The starting design was a 125-residue nanobody that sat against ferrous iron transport protein A from Chlorobiaceae mainly through its CDR3 loop. All structures and binding changes described here were computed, not measured at the bench.

Target sequence: MKLSELKAGDRAEVTSVAAEPAVRRRLMDLGLVRGAKLKVLRFAPLGDPIEVNCNGMLLTMRRNEAEGITVHILAGDEGHPHGWPGFRRRHRFGKRA

Starting binder: QLQLQESGPGLVKPSETLSLTCTVSGGSIDLSNYKWGWIRQPPGKGLEWIGHIGKGRSTEYNPSLENRVTISVDTSKNQFSLKLSSVTAADTAVYYCARGEQLRGSSIIVFGYYRGQGTLVTVSS

Structure prediction before any mutation:
Amino acid sequence: MKLSELKAGDRAEVTSVAAEPAVRRRLMDLGLVRGAKLKVLRFAPLGDPIEVNCNGMLLTMRRNEAEGITVHILAGDEGHPHGWPGFRRRHRFGKRA
Amino acid sequence: QLQLQESGPGLVKPSETLSLTCTVSGGSIDLSNYKWGWIRQPPGKGLEWIGHIGKGRSTEYNPSLENRVTISVDTSKNQFSLKLSSVTAADTAVYYCARGEQLRGSSIIVFGYYRGQGTLVTVSS
């Protein structure tokens, strides 16, 4: 099913990501890849943007962008991922932004 | 160049308010183009988004914390802050201040990618 079809509080596992190549690459670098765990936190006050927690990172996207992300709904607790997905591999910018 | 640095008490008593300040250097707090806020990591657990403040000083908070969280900004001091009220031992964590931004070529916003080094806050009697 698509990320855009989930409800607030749902937890899911990413099965595929479709986006423009440069955007897809950046999402993958941030850990939004097949197998990544996410939780839908809320919709923006006027409903369109979807906010998800993926490894402590907040992603805010429009519904049409969320339609490009295919997921499998999970039962059980959140928190399956540990730490930032890029913390150790991507050499986070550290305390610099 | 841009740097974010957390400051505040490392020890807070139960039922009191945890108060942290993030000082931004190497650049200005730009609420029009960026979101500014906080994440935390309790011992042995994953990272948790707390909330952020952005355009028009609009705030968004993690629904699990929103009744106890206040994030504010003082642009004249180039600082923003976190207040978390009525703390318990469950609020013991490393707290990070962070910036959010829009991914180039999309309308997707990522928060927490740029962050400070973190500060441990322990809630204990």

Residues are numbered sequentially along each chain, with no antibody scheme. Binder Ile109 and Phe111 formed backbone hydrogen bonds with Thr60 and Leu58 in a target strand. Around this pairing, binder Leu103, Ser106, Ile108, Val110 and Tyr113 covered a largely nonpolar target surface that included helix residues Val23, Leu27 and Leu30 and strand residues Met57 and Leu59. Binder Ser107 hydrogen-bonded to target Glu65, and framework Trp49 rested on target Leu41 and Leu58. Like charges lay close together at binder Glu60 and target Glu51, and at binder Arg104 and target Arg26.

## p.Phe111Leu

Carrying p.Phe111Leu in CDR3, the binder was predicted to attach more firmly than the starting design. The backbone hydrogen bond to target Leu58 persisted while the pose shifted, bringing binder Ile39 against that leucine and moving binder Glu60 away from target Glu51. The smaller side chain may have allowed a closer fit with less repulsion. This mutant became the current lead.

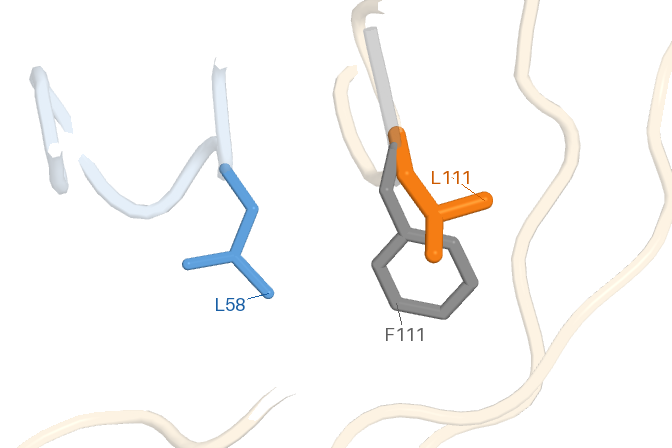
Close-up of p.Phe111Leu with the old side chain in gray, the new one in orange and target Leu58 in blue. Here and below, any dashes link polar atoms that lie close in one sampled model; the discussion ignores those that don't recur across predictions.

## p.Leu103Ile

In the model, p.Leu103Ile appeared inconsequential for binding. In the current lead, this CDR3 leucine lay against target Arg26 and Leu27. Isoleucine kept both contacts and added target Val23, while binder Leu47 met target Trp84. The helix seemed to accept either aliphatic shape, and leucine was retained.

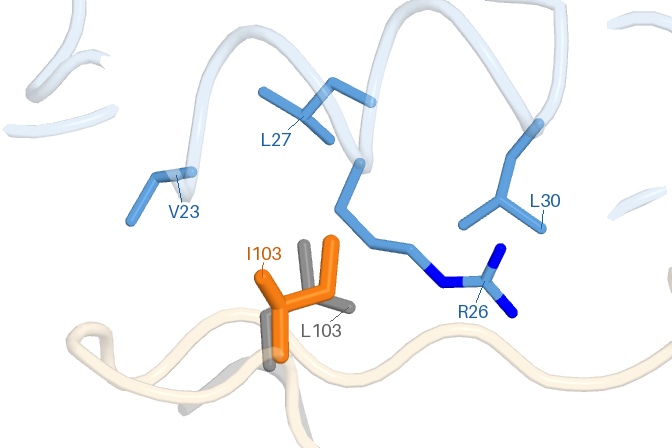
Binder p.Leu103Ile beside target Val23, Arg26, Leu27 and Leu30, with the old binder laid onto the new pose.

## p.Ile108Lys

The computed verdict on p.Ile108Lys was strongly destabilizing for binding. Ile108 in CDR3 had nestled among target Leu27, Met61 and Glu65, whereas the mutant could not be placed reliably. Burying a charge in this mostly nonpolar site probably cost more than the nearby glutamate could repay. Isoleucine stayed.

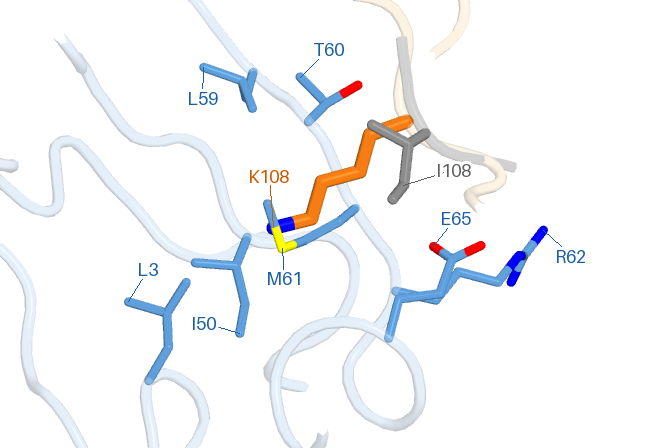
The p.Ile108Lys mutant laid onto the earlier pose, near target residues including Leu59, Met61 and Glu65.

## p.Ser32Asn

Predicted binding of the p.Ser32Asn mutant was on par with that of the current lead. Neither polar side chain at this CDR1 position made a consistent contact with the target, which would explain the indifference. The substitution was not carried forward.

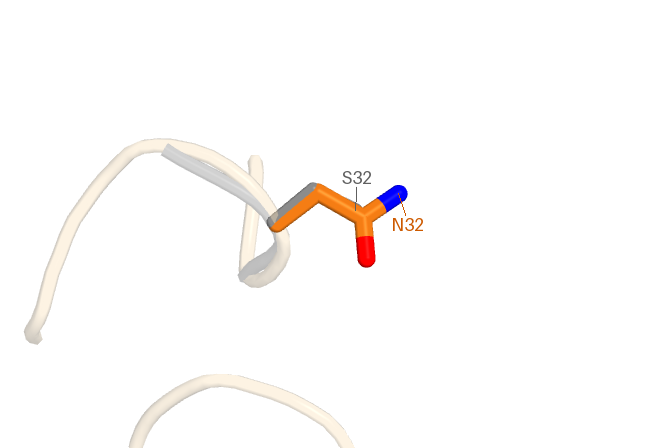
Binder p.Ser32Asn, with the old binder laid onto the new pose and no target residue close enough to draw.

## p.Ile108Leu

With p.Ile108Leu, the complex was expected to form far less readily. Leucine still touched target Leu27 and Met61 but no longer Glu65. The pose shifted: binder Ile39 left target Leu58, binder Trp49 met target Leu41, and binder Glu60 again approached target Glu51. Since the two side chains are isomers, the site apparently depended on shape as well as nonpolar character. The current lead was unchanged.

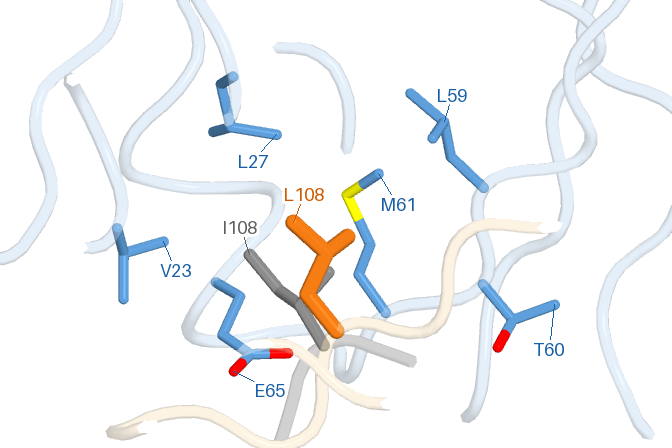
Binder p.Ile108Leu among target residues including Leu27, Met61 and Glu65.

## p.Val110Leu

Given p.Val110Leu, the mutant was expected to fall far short of the current lead in binding. Both residues contacted target Leu30, Met57 and Leu59, but the binder moved. Its Tyr113 lost target Met57, and its Leu111 took over from Ile39 in packing against target Leu58. Sitting between the two backbone-paired CDR3 residues, the longer side chain may have crowded the interface. It was not kept.

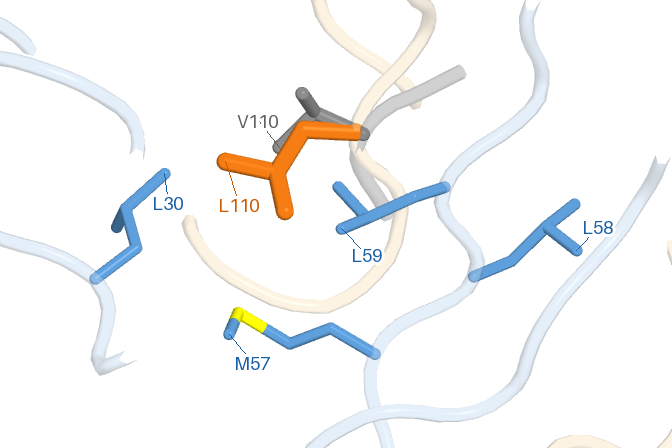
Binder p.Val110Leu with target Leu30, Met57, Leu58 and Leu59, the old binder superimposed on the new pose.

## p.Tyr113Trp

Carrying p.Tyr113Trp, the binder was predicted to attach much less firmly. The CDR3 tyrosine had spanned target Leu30 and Met57, while tryptophan reached only Leu30. In the altered pose, binder Trp49 and Leu103 gained target Leu41 and Leu30 respectively, but binder Ile39 lost target Leu58 and binder Glu60 neared target Glu51. The larger ring probably fitted poorly between helix and strand, and tyrosine remained.

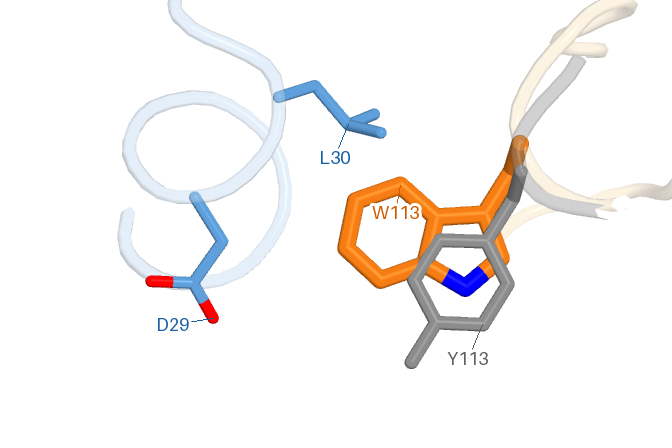
Binder p.Tyr113Trp beside target Asp29 and Leu30, with the old binder laid onto the new pose.

## p.Leu111Met

The substitution p.Leu111Met appeared to make little difference to modelled binding. Methionine preserved the backbone hydrogen bond to target Leu58. A change of pose brought binder Ile39, Leu47 and Arg115 against target Trp84, without evident benefit. Either nonaromatic, hydrophobic side chain seemed adequate here, and the current lead kept leucine.

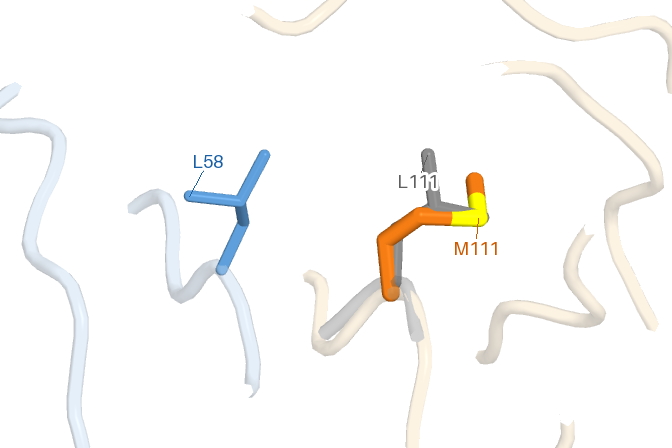
Binder p.Leu111Met next to target Leu58, the old binder superimposed on the new pose.

## p.Ser106Arg

For p.Ser106Arg, the computed verdict was destabilizing for binding. Arginine kept the CDR3 serine's contact with target Val23, lay along target Glu65, and formed salt bridges with target Glu20 and Glu65. As the pose shifted, binder Leu47 met target Trp84 and binder Ser107 hydrogen-bonded to the backbone of target Arg62. These gains did not explain the result, although exposed salt bridges often contribute little. Serine stayed.

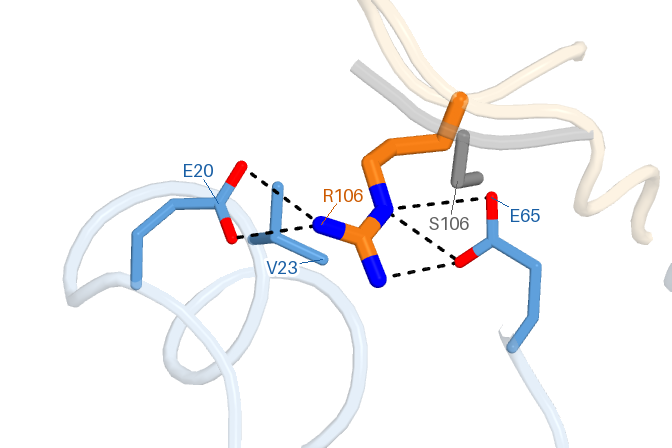
Binder p.Ser106Arg with target Glu20, Val23 and Glu65, the old binder laid onto the new pose.

## p.Tyr113Leu

Predicted binding of the p.Tyr113Leu mutant was far weaker than that of the current lead. Leucine held on to target Leu30 but lost Met57, as tryptophan had. With both a larger and a smaller replacement faring badly, tyrosine's ability to touch both target residues looked important. The substitution was dropped.

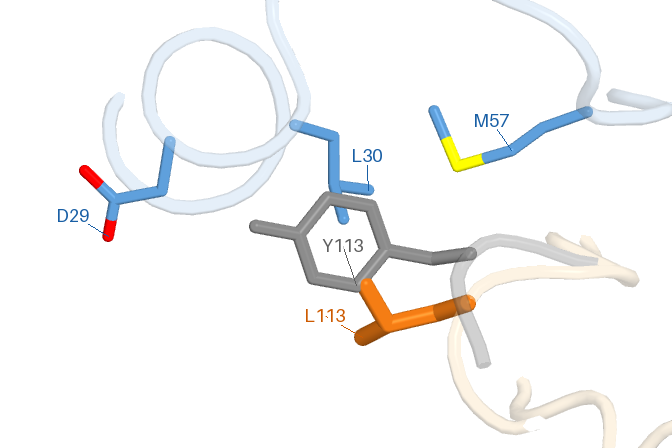
Binder p.Tyr113Leu beside target Asp29, Leu30 and Met57.

## p.Leu103Gln

After p.Leu103Gln, the complex was expected to form much less readily. Glutamine stayed against target Arg26 but traded target Leu27 for Ala22 and Val23. The binder resettled, with its Trp49 on target Thr60, its Ser106 hydrogen-bonded to target Glu65 and its Ser107 to the backbone of target Arg62. These additions apparently could not replace nonpolar packing against target Leu27, and leucine was retained.

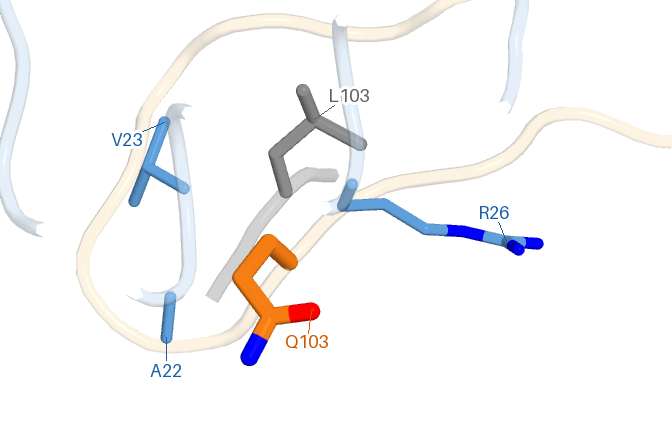
Binder p.Leu103Gln near target Ala22, Val23 and Arg26, the old binder superimposed on the new pose.

## p.Gly105Val

Given p.Gly105Val, the mutant was expected to trail far behind the current lead in binding. The CDR3 glycine had only grazed target Val23, yet with valine no dependable binding arrangement emerged. Glycine allows backbone angles that branched residues resist, so the loop may have needed it to turn, or simply lacked room for a side chain. Glycine stayed.

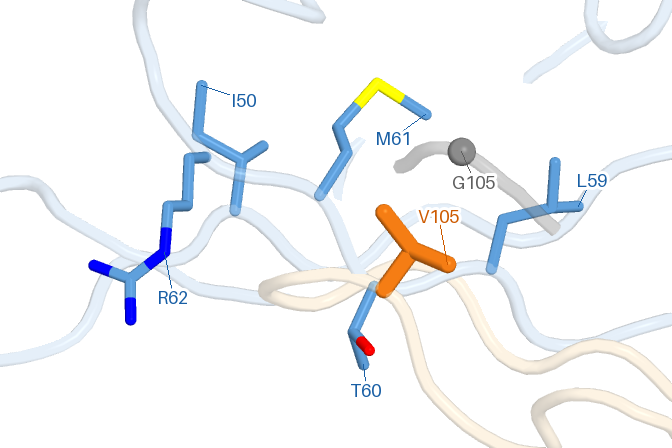
The p.Gly105Val mutant laid onto the earlier pose, with target Ile50, Leu59, Thr60, Met61 and Arg62.

## p.Val110Ala

Carrying p.Val110Ala, the binder was predicted to attach more firmly. Valine had pressed against target Leu30, Met57 and Leu59, whereas alanine kept a substantial contact only with Met57. Together with the leucine result, this suggested a tight space in which less bulk let the neighbouring backbone pair more comfortably with the target strand. The mutant, which also carried Leu111, became the current lead.

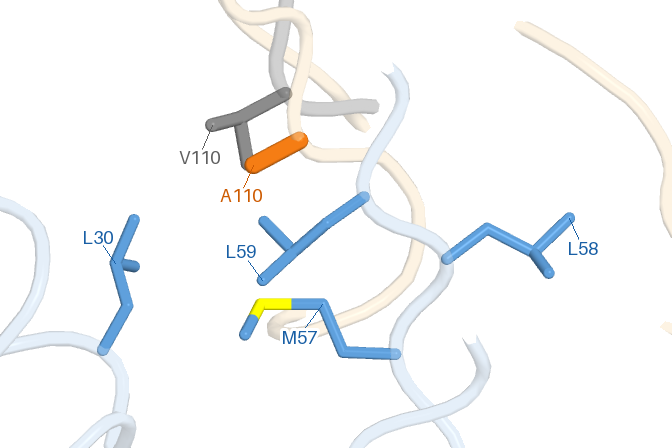
Binder p.Val110Ala facing target Leu30, Met57, Leu58 and Leu59.

## p.Lys35Leu

In the model, p.Lys35Leu appeared beneficial to binding. Neither residue at this CDR1 position touched the target consistently, so direct contacts offered no explanation. An indirect effect, such as better support for CDR3, was possible but unproven. The substitution joined Ala110 and Leu111 in the current lead.

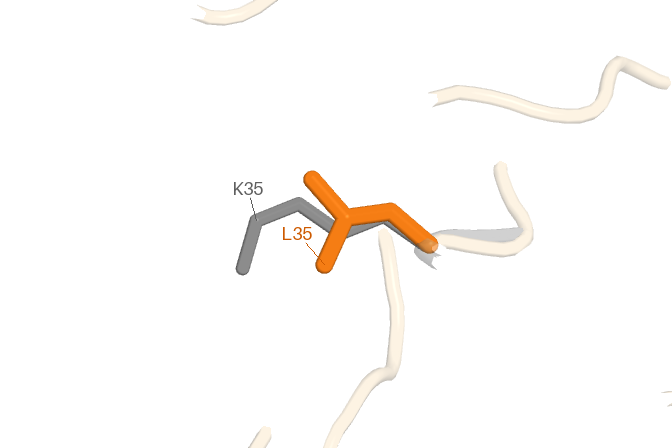
Binder p.Lys35Leu, with no target residue near enough to be drawn.

## p.Leu103Arg

The computed verdict on p.Leu103Arg was severely destabilizing for binding. Leucine had rested on target Arg26 and Leu27, but the mutant's position on the target was uncertain. Arginine would plausibly both spoil the nonpolar contact and bring a positive charge beside target Arg26. It was not adopted.

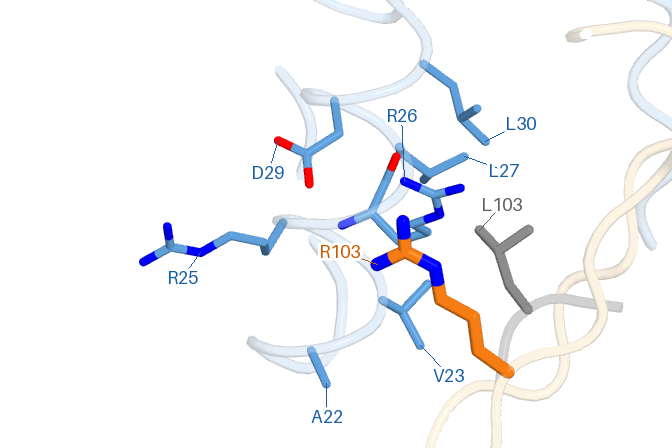
The p.Leu103Arg mutant laid onto the earlier pose, near target residues including Arg25, Arg26 and Leu27.

## p.Ala110Val

Predicted binding of the p.Ala110Val mutant was weaker than that of the current lead. Alanine now only brushed target Leu30, Met57, Leu58 and Leu59, and valine restored fuller contact with Leu30, Met57 and Leu59. Binder Arg99 also ceased to lie near the like-charged target Arg26. Despite these seemingly helpful changes, the preference for the smaller residue held with binder Leu35 present, and alanine stayed.

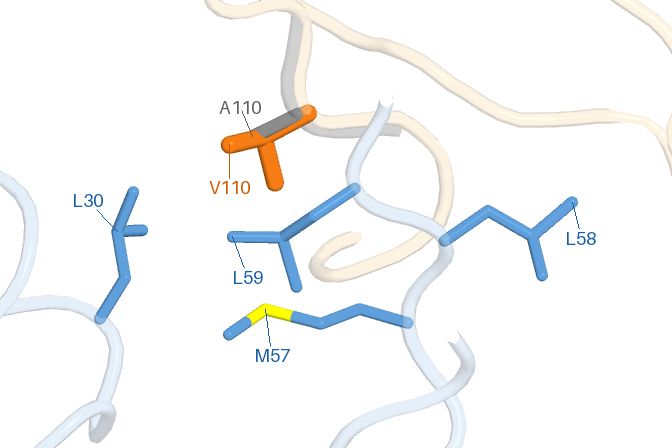
Binder p.Ala110Val against target Leu30, Met57, Leu58 and Leu59.

## p.Ile109Met

With p.Ile109Met in CDR3, the complex was expected to form less readily. Methionine maintained the backbone hydrogen bond to target Thr60 and added packing against it, but binder Leu47 lost contact with target Leu58. Isoleucine branches at its beta carbon and favors an extended backbone, which may have served the strand pairing better. The current lead was kept.

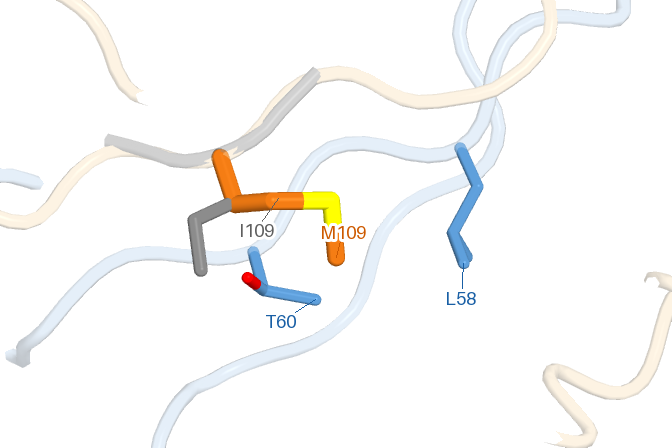
Binder p.Ile109Met with target Leu58 and Thr60, the old binder laid onto the new pose.

## p.Ile109Phe

Given p.Ile109Phe, the mutant was expected to fall short of the current lead in binding. Phenylalanine also kept the backbone bond and leaned on target Thr60, while binder Ser107 lost a hydrogen bond to target Arg62. Both replacements thus gained a local contact and lost one elsewhere, consistent with isoleucine holding the loop in a better position. Isoleucine remained.

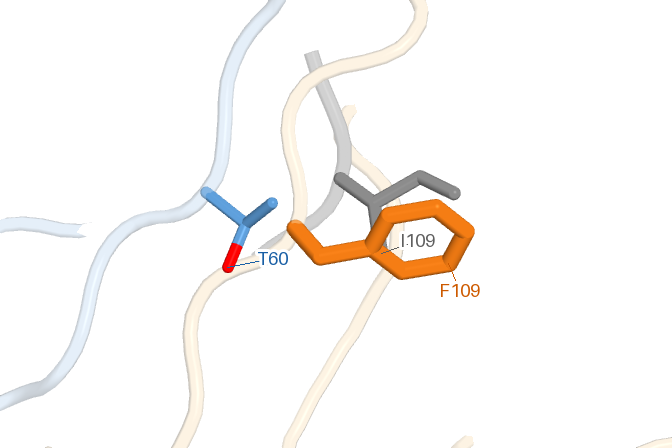
Binder p.Ile109Phe next to target Thr60.

## p.Ala110Leu

Carrying p.Ala110Leu, the binder was predicted to attach far less firmly. Leucine replaced alanine's glancing contacts with packing against target Leu30 and Met57, and binder Gln41 met target Trp84. Alanine, valine and leucine thus fared progressively worse with size, again suggesting limited room. The substitution was not kept.

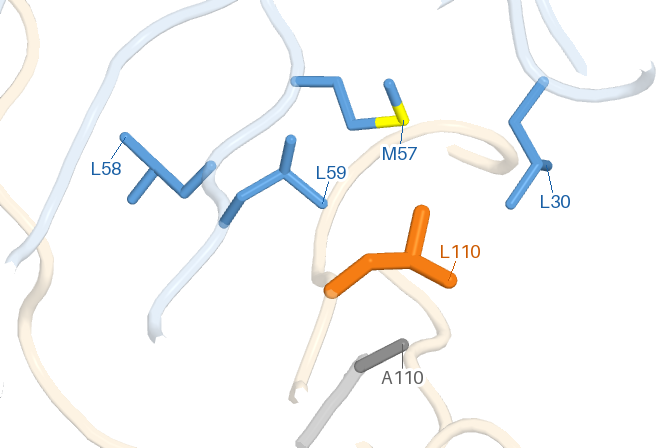
Binder p.Ala110Leu beside target Leu30, Met57, Leu58 and Leu59.

## The resulting design

The best design overall combined p.Lys35Leu, p.Val110Ala and p.Phe111Leu. It was predicted to bind far better than the start, and its interface was modelled with confidence.

Final binder: QLQLQESGPGLVKPSETLSLTCTVSGGSIDLSNYLWGWIRQPPGKGLEWIGHIGKGRSTEYNPSLENRVTISVDTSKNQFSLKLSSVTAADTAVYYCARGEQLRGSSIIALGYYRGQGTLVTVSS

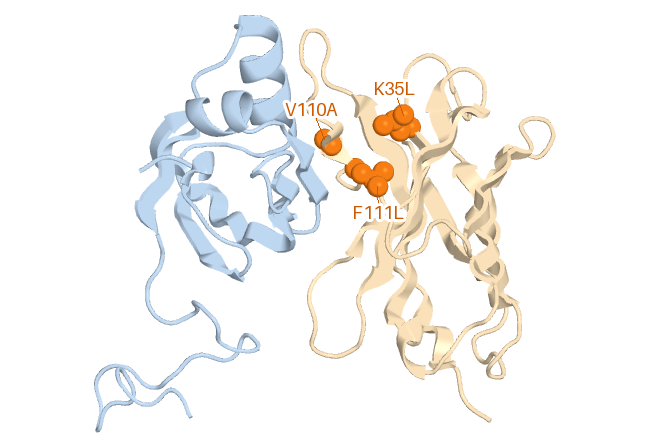
The whole final complex, with the target in pale blue, the binder in pale orange and side chains that differ from the start as orange spheres.

## What the target favored

The predictions favored a CDR3 whose backbone paired with target Thr60 and Leu58 through binder positions 109 and 111. That stretch did best with beta-branched isoleucine at 109, small alanine at 110, and leucine or methionine in place of phenylalanine at 111. Nearby nonpolar contacts called for leucine or isoleucine at binder 103 against target Arg26 and Leu27, isoleucine at 108 against target Leu27, Met61 and Glu65, and tyrosine at 113 across target Leu30 and Met57. Binder Gly105 and Ser106 were preferred to the larger residues tried, and leucine to lysine at 35, despite its lack of a steady contact.

The final model also had binder Ser107 hydrogen-bonded to target Arg62 and Glu65, a salt bridge from binder Glu101 to target Arg26, and framework Ile39, Leu47 and Trp49 around target Leu58, though no substitution tested these binder positions.

The predictions argued against polar or charged residues at binder 103, lysine or even leucine at 108, added bulk at 105 or 110, and tryptophan or leucine at 113. Extra contacts alone were a poor guide, since several mutants gained them while predicted binding stayed level or fell.